Researcher: What surface does the binder cover on our target, the pyridoxamine 5'-phosphate oxidase putative domain-containing protein from Nitrospirota? These are the sequences.

Target: MIPPSIVELLQTGVSVVVGTRDAALMPECTRAWGIQVGKDRASVTIFLTEAISQQTLRNLKDNGRIAVSCTRPTDHVACQVKGIVRKIRSATKREAEHSRVWHREFAGELVAIGVPAALCEAWITEPALAVEIDVTEVYHQTPGPGTGERV

Starting binder, a 90-residue miniprotein: SSKKIKDGLKAAKEPLKIFENGVELDLNDEQQKEYDRKLRRFKKAIDKLQKFLDEHDDDDDNKVETQKLFDDLMNAFLDLFFFARKYKKQ

Predicted complex (target, then binder):
Amino acid sequence: MIPPSIVELLQTGVSVVVGTRDAALMPECTRAWGIQVGKDRASVTIFLTEAISQQTLRNLKDNGRIAVSCTRPTDHVACQVKGIVRKIRSATKREAEHSRVWHREFAGELVAIGVPAALCEAWITEPALAVEIDVTEVYHQTPGPGTGERV
Amino acid sequence: SSKKIKDGLKAAKEPLKIFENGVELDLNDEQQKEYDRKLRRFKKAIDKLQKFLDEHDDDDDNKVETQKLFDDLMNAFLDLFFFARKYKKQ
Repeated sequence: MIPPSIVELLQTGVSVVVGTRDAALMPECTRAWGIQVGKDRASVTIFLTEAISQQTLRNLKDNGRIAVSCTRPTDHVACQVKGIVRKIRSATKREAEHSRVWHREFAGELVAIGVPAALCEAWITEPALAVEIDVTEVYHQTPGPGTGERV
Repeated sequence: SSKKIKDGLKAAKEPLKIFENGVELDLNDEQQKEYDRKLRRFKKAIDKLQKFLDEHDDDDDNKVETQKLFDDLMNAFLDLFFFARKYKKQ
């Protein structure tokens, strides 16, 4: 079950990076455009841009194992959520709007810490897919004491 | 669309210069190798996007590949940017 402190972190404009692997254990990373914690705090939903996530999607169809690394850019508070994909589906209209808002907030965090605004303005995404994940493990990843501890 | 990508690519060159000229970082030998690898990845991503834009017209048929190459560039940049922030000398 995802701790309340991690739920609170995931409600901010965190960086969301997805790790998967193919049948030969070759890793693939892609970026997701938002994360939502399920009501039971045992699931999360992430949003992918289908056109640029093809290898990740192939990996998930092969084995369903997924790691989701979330980092707040301004202070590096971070966590990792691991799980098994339950469902890959089209994002709803509300989910797509949530993902666009999330992207805007994340870009604002990056600009605030010195990323050139023109880079963020060029970084256009169109979230099309929702990936529902049954959570099996949660870790602290914030640098310092306790980094990598399971929660 | 394509204009914003070209502006973004242009904007990436200043951080590249800063990272190439040496940011004051507190790195051990292993971390220096990791920095160099991330920097090469970032530079490669810039070169790859620039080459694609030079070789292809600004039409809709090239939109997906342009988006993918820019996404690769942004991820390489952020990977390096966050690494540098983590080890910045006080």

Modeller: It covers a largely nonpolar patch of helices and loops, including the target's L110, I113, V115, P116, L119, A122 and W123, with I52 and the strand residue R31 alongside. The binder's third helix supplies most of the contacts, and its first helix reaches P116. All structures and effects on binding here are computed, not measured.

Researcher: The opening round is P15M/Q67M. In the binder, P15 rests on target P116, and Q67 hydrogen-bonds to the backbone of target I124. Is this variant a poorer binder than the starting design?

Modeller: No, it is predicted to be a better one, and it becomes the parent sequence. M15 stays on P116, while M67 trades the hydrogen bond for packing against the target's A51, I52 and I124. Burying more nonpolar surface may help, as may removing a proline from a helix, but the two effects can't be separated.

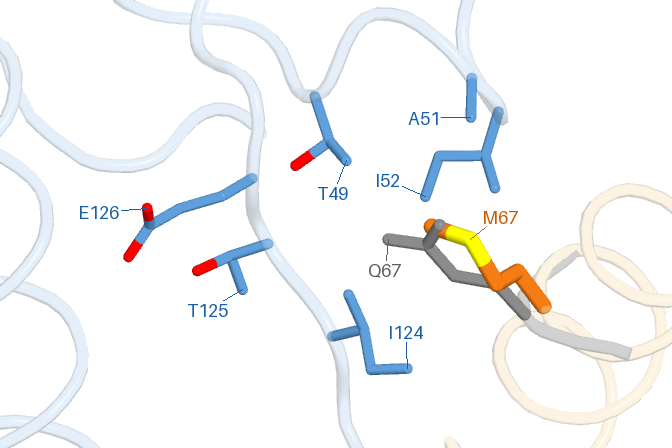
Q67M beside target A51, I52 and I124, with the old side chain gray, the new one orange and target residues blue. These views use one predicted model apiece and draw its polar contacts as dashes; only those that persist from model to model count as bonds in the text.

Researcher: Binder G8, in the first helix, only grazes the target's A118, L119 and A122. What's G8W likely to do to binding?

Modeller: Diminish it greatly, by the prediction. The tryptophan hydrogen-bonds to the A118 backbone and lies against A118, E121 and A122, but binder M67 loses target A51 and I52, and binder A11 loses P116. The bulky ring probably pushes the binder out of position.

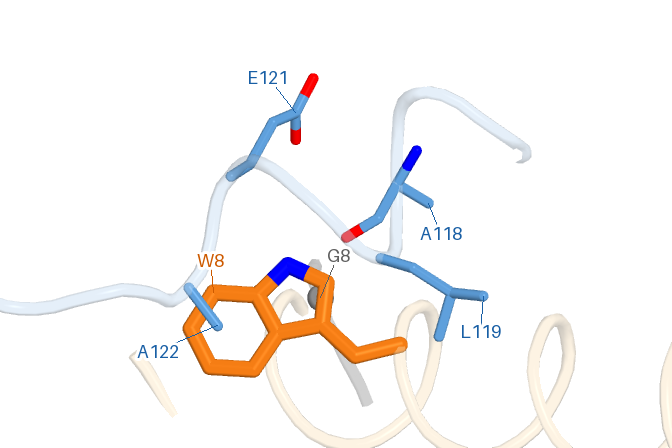
G8W with target A118, L119, E121 and A122.

Researcher: Binder L73 has marginal contact with target L119, while F77 sits against V115 and L119. Does L73V/F77R sacrifice binding strength?

Modeller: Yes, a great deal of predicted strength goes. The variant has no reliable modelled placement, so I can't describe new contacts. Arginine would bring a charge onto a greasy surface, and valine suits a helix less than leucine does, so either could be responsible.

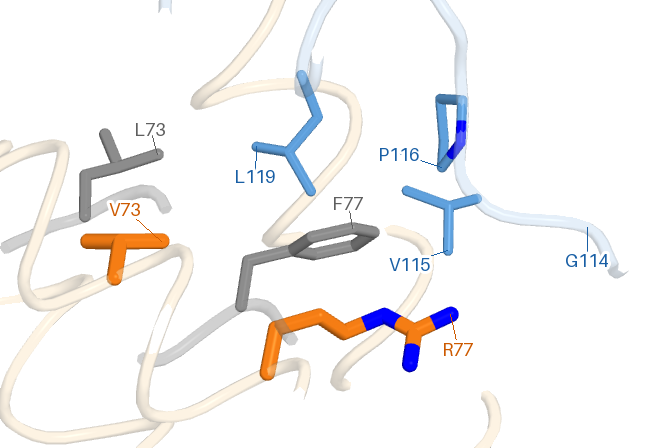
L73V/F77R with target G114, V115, P116 and L119.

Researcher: L73A/L78K shortens that same binder leucine and replaces L78, which nestles against target L110 and W123. Could it cost the binder some of its grip?

Modeller: Yes, the modelled grip loosens sharply. A73 makes no consistent contact. K78 keeps W123 but loses L110 and brings its positive charge near target R31, while binder M67 and K68 both leave I52. Repulsion is a plausible cause, though shrinking position 73 may also weaken the binder's own packing.

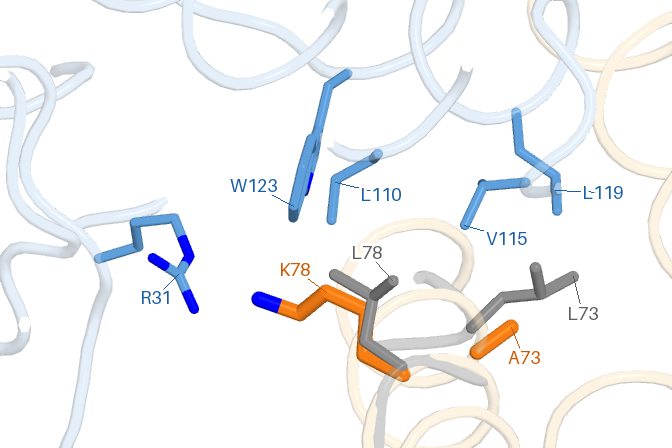
L73A/L78K with target R31, L110, L119 and W123.

Researcher: In the parent sequence, A11 touches target P116 and K68 leans on target I52. Is A11K/K68V a poorer binder?

Modeller: No, it is predicted to be equivalent, so the parent stays. K11 stretches across P116, A118 and L119, but V68 only brushes target A51, and binder M67 loses I52. A gain at one end may offset a loss at the other.

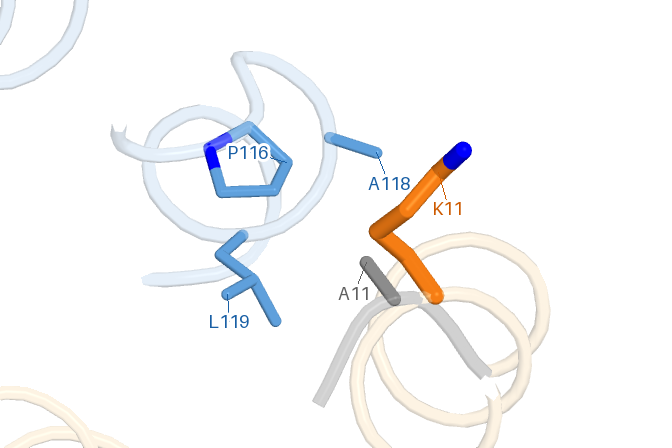
A11K with target P116, A118 and L119.

Researcher: What's A11M/R85M likely to do? Binder A11 is again on target P116, and R85 lies against target I113.

Modeller: Likely nothing, in the model. M11 reaches P116, A118 and L119, as the lysine does, and M85 keeps I113. The added contacts bring no evident benefit, and the contact with I113 seems not to need a charge.

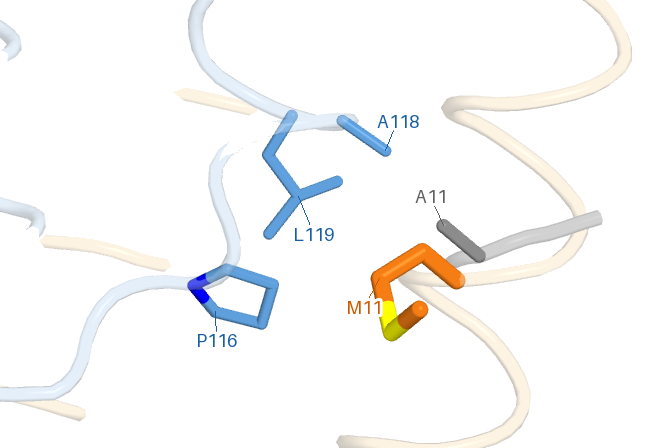
A11M with target P116, A118 and L119.

Researcher: Binder M67 covers the target's A51, I52 and I124, and M74 covers L119 and W123. Does M67R/M74L sacrifice strength?

Modeller: Yes, predicted strength falls. R67 retains only I124 and L74 only W123. Binder F70 also loses its packing on W123, and D71 its hydrogen bond to it. A charge at 67 or a shorter, branched side chain at 74 could each disturb the fit.

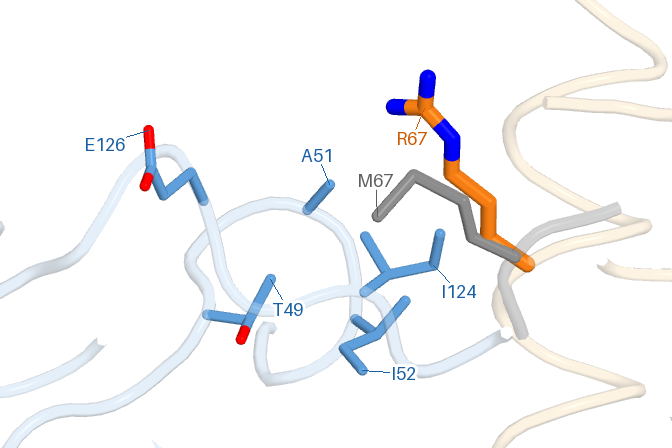
M67R with target A51, I52 and I124.

Researcher: Could L78I loosen the grip, given that the binder's leucine meets target L110 and W123?

Modeller: No, the computed grip stays as before, and the parent is kept. Isoleucine reaches both residues, which suggests this spot accepts a different shape of similar size and greasiness.

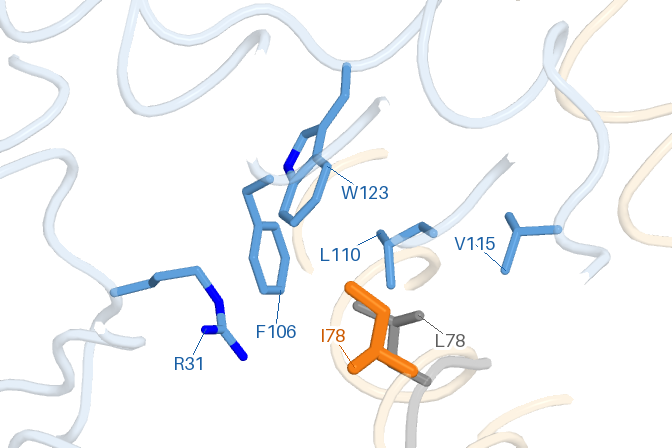
L78I with target L110 and W123.

Researcher: Binder K68 contacts target I52, and F70 fits against L119, A122 and W123. Is K68I/F70Y a poorer binder than the parent?

Modeller: No, the two are predicted to bind about equally. I68 holds I52, while Y70 keeps A122 and W123 and hydrogen-bonds to the L119 backbone. A new hydrogen bond often just repays the cost of taking a polar group out of water, which may be the case here.

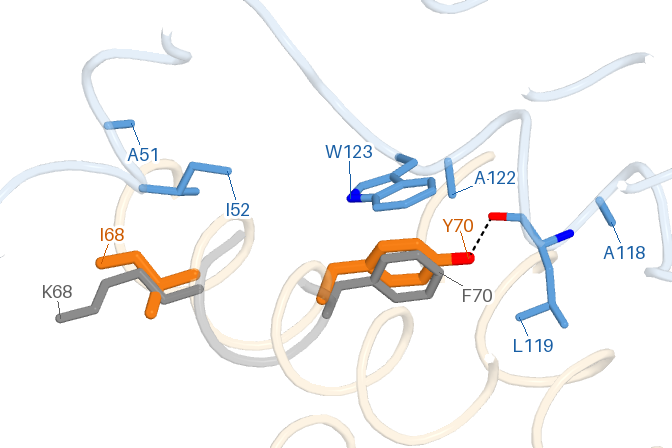
K68I/F70Y with target I52, L119, A122 and W123.

Researcher: Binder D71 presses on target I52 and hydrogen-bonds to W123. What's D71N likely to do?

Modeller: Likely enhance binding, the model says, so it joins P15M/Q67M in the parent sequence. N71 keeps the hydrogen bond, though not the I52 contact, and binder M67 shifts from target A51 to T49. The contacts alone don't explain the gain. My inference is that a neutral amide is cheaper to bury beside tryptophan than a carboxylate.

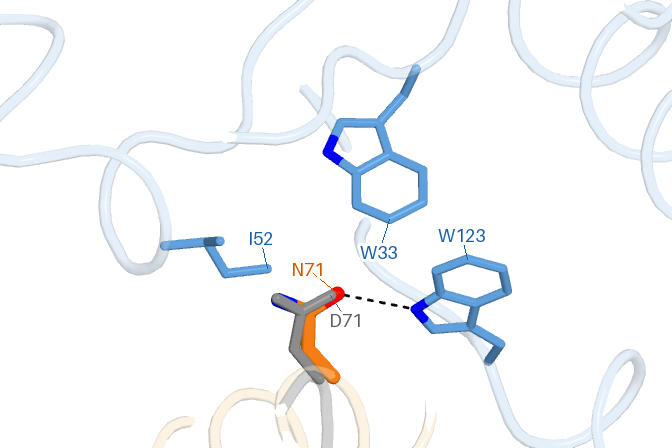
D71N with target W33, I52 and W123.

Researcher: Does M74Q sacrifice strength in this new parent? The binder's methionine lies against target L119 and W123.

Modeller: Yes, and the predicted loss is large. Q74 touches W123 and hydrogen-bonds to the L119 backbone, but binder F70 comes away from both residues. Glutamine is about as long as methionine, so its polar tip is the likely problem in this nonpolar spot.

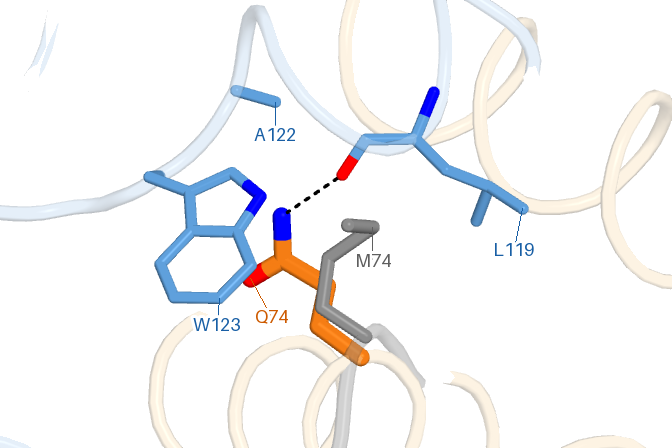
M74Q with target L119, A122 and W123.

Researcher: Binder K4 skims the target's E121, A122 and I124, while F70 engages L119, A122 and W123. Could K4I/F70I cost some grip?

Modeller: No, the modelled grip holds, without improving. I4 settles against E121, and I70 keeps only W123. An aromatic ring at 70 appears dispensable, at least alongside I4.

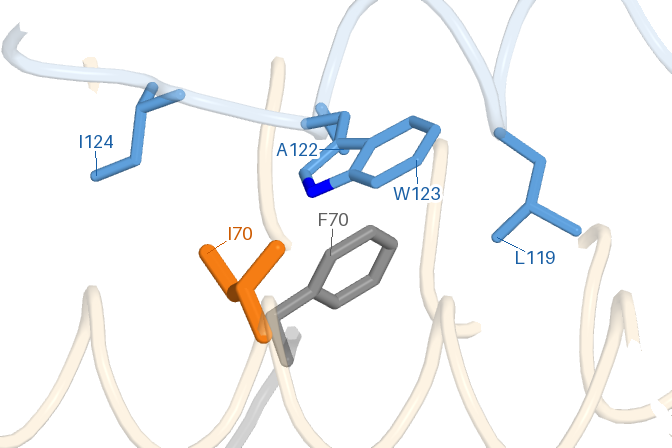
F70I with target L119, A122 and W123.

Researcher: Back at binder L78, which sits on target L110 and W123, is L78M a poorer binder?

Modeller: No, an equivalent one by prediction. Methionine keeps both contacts, although binder F82 slips off target P73. As with isoleucine, a medium-sized nonpolar side chain seems sufficient.

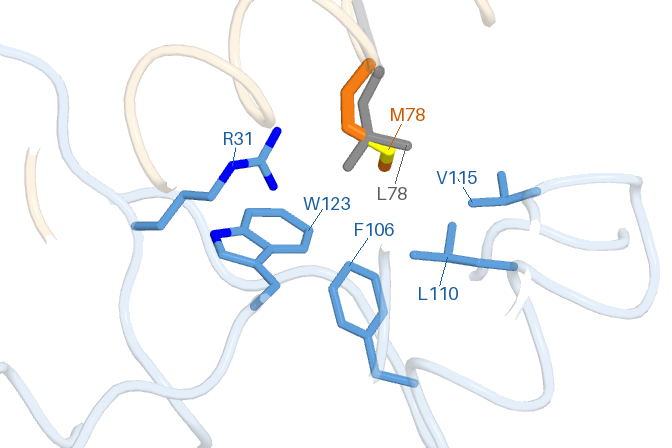
L78M with target L110 and W123.

Researcher: What's L78M/R85E likely to do? It repeats that substitution and reverses the charge of binder R85, which rests on target I113.

Modeller: Likely nothing to predicted binding. M78 again holds L110 and W123, E85 has only glancing contact with target H76 and I113, and binder F82 loses P73 and L110. Since L78M alone is also neutral, the charge at 85 appears to matter little.

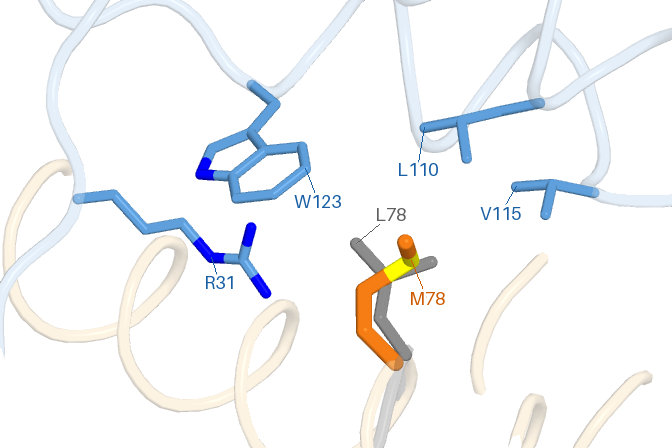
L78M with target R31, L110, V115 and W123.

Researcher: Binder I5 hardly reaches target A122, and R85 is still on I113. Does I5W/R85L sacrifice strength?

Modeller: No, computed strength is preserved. W5 lies against A122 and hydrogen-bonds to its backbone, while L85 only grazes I113 and binder F82 again loses P73 and L110. There seems to be room for tryptophan at 5, but the pair offers no net gain.

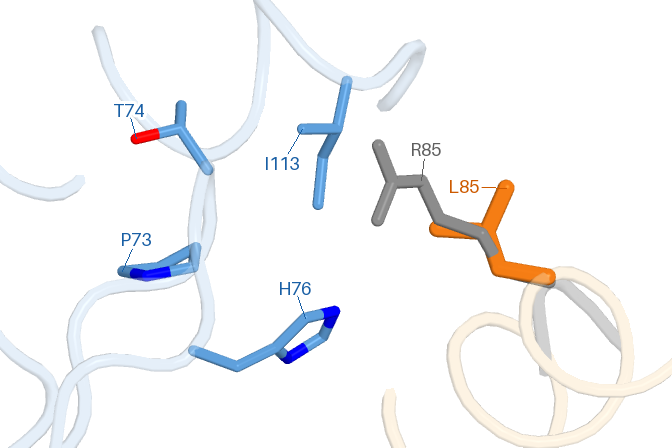
R85L with target P73, T74, H76 and I113.

Researcher: Binder A12 just brushes target L119, and N71 hydrogen-bonds to W123. Could A12V/N71M cost some grip?

Modeller: No, the grip is predicted to stay as before, and the parent remains. V12 now rests against L119, and M71 exchanges the hydrogen bond for packing on target W33 and I52. Packing may therefore stand in for that bond, though V12 could be compensating. Both results at 71 fit a preference for an uncharged side chain.

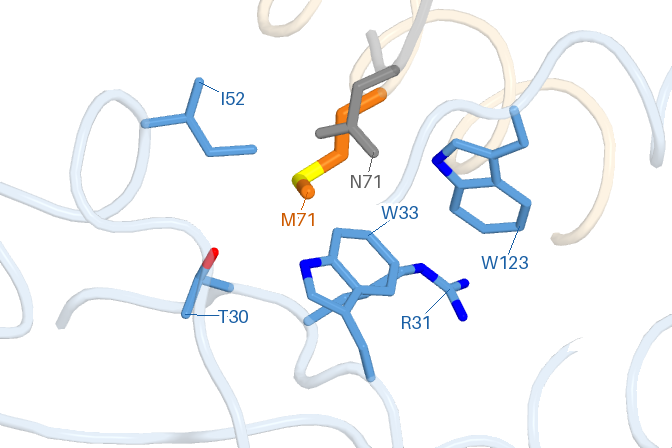
N71M with target W33, I52 and W123.

Researcher: Binder D7 has only faint contact with target A118. Is D7I a poorer binder?

Modeller: No, it is expected to be equivalent. Isoleucine scarcely reaches A118 either, so the position is probably too peripheral for the change to matter.

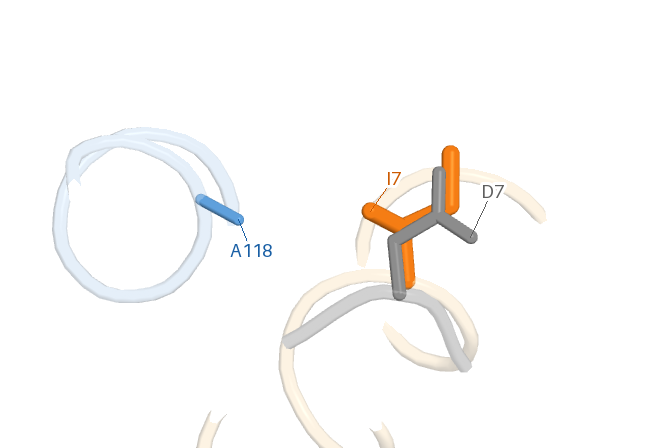
D7I with target A118.

Researcher: Which design comes out best overall?

Modeller: The one carrying P15M/Q67M/D71N. It is predicted to bind far better than the starting design, and its interface is modelled with confidence.

Its sequence is: SSKKIKDGLKAAKEMLKIFENGVELDLNDEQQKEYDRKLRRFKKAIDKLQKFLDEHDDDDDNKVETMKLFNDLMNAFLDLFFFARKYKKQ

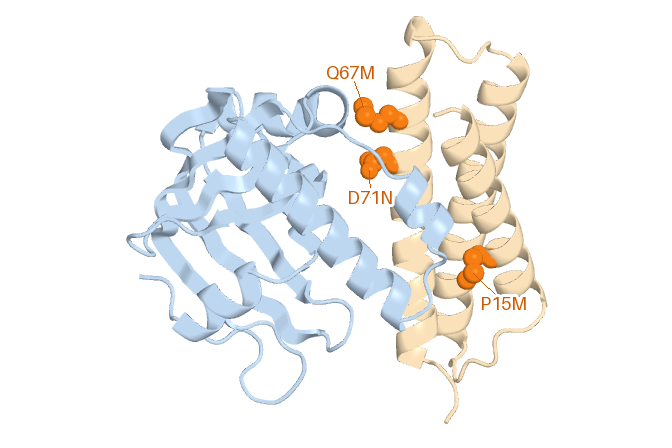
The final complex, with the target pale blue, the binder pale orange and the side chains that differ from the start as orange spheres.

Researcher: So what does this target want from a binder?

Modeller: The predictions favor a nonpolar helical face over the target's L110, V115, L119 and W123. On the binder, that means methionine at 74, leucine, isoleucine or methionine at 78, and a sizeable hydrophobic residue at 70. F77, F81 and F82 extend that face, and N75 hydrogen-bonds to target R31, though none of these four is varied alone. Beside target W123, uncharged asparagine at 71 is favored over aspartate, and the methionines at 15 and 67 are favored as a pair.

They disfavor a bulky residue at binder position 8 and polar glutamine at 74. Positive charges at 67, 77 or 78, leucine at 74 and smaller residues at 73 also look risky, although each appears only in a paired substitution. Binder positions 4, 5, 7, 11, 12, 68 and 85 seem tolerant, but extra contacts there bring no predicted gain in these variants. What the predictions reward is keeping the central nonpolar face seated around target L119 and W123.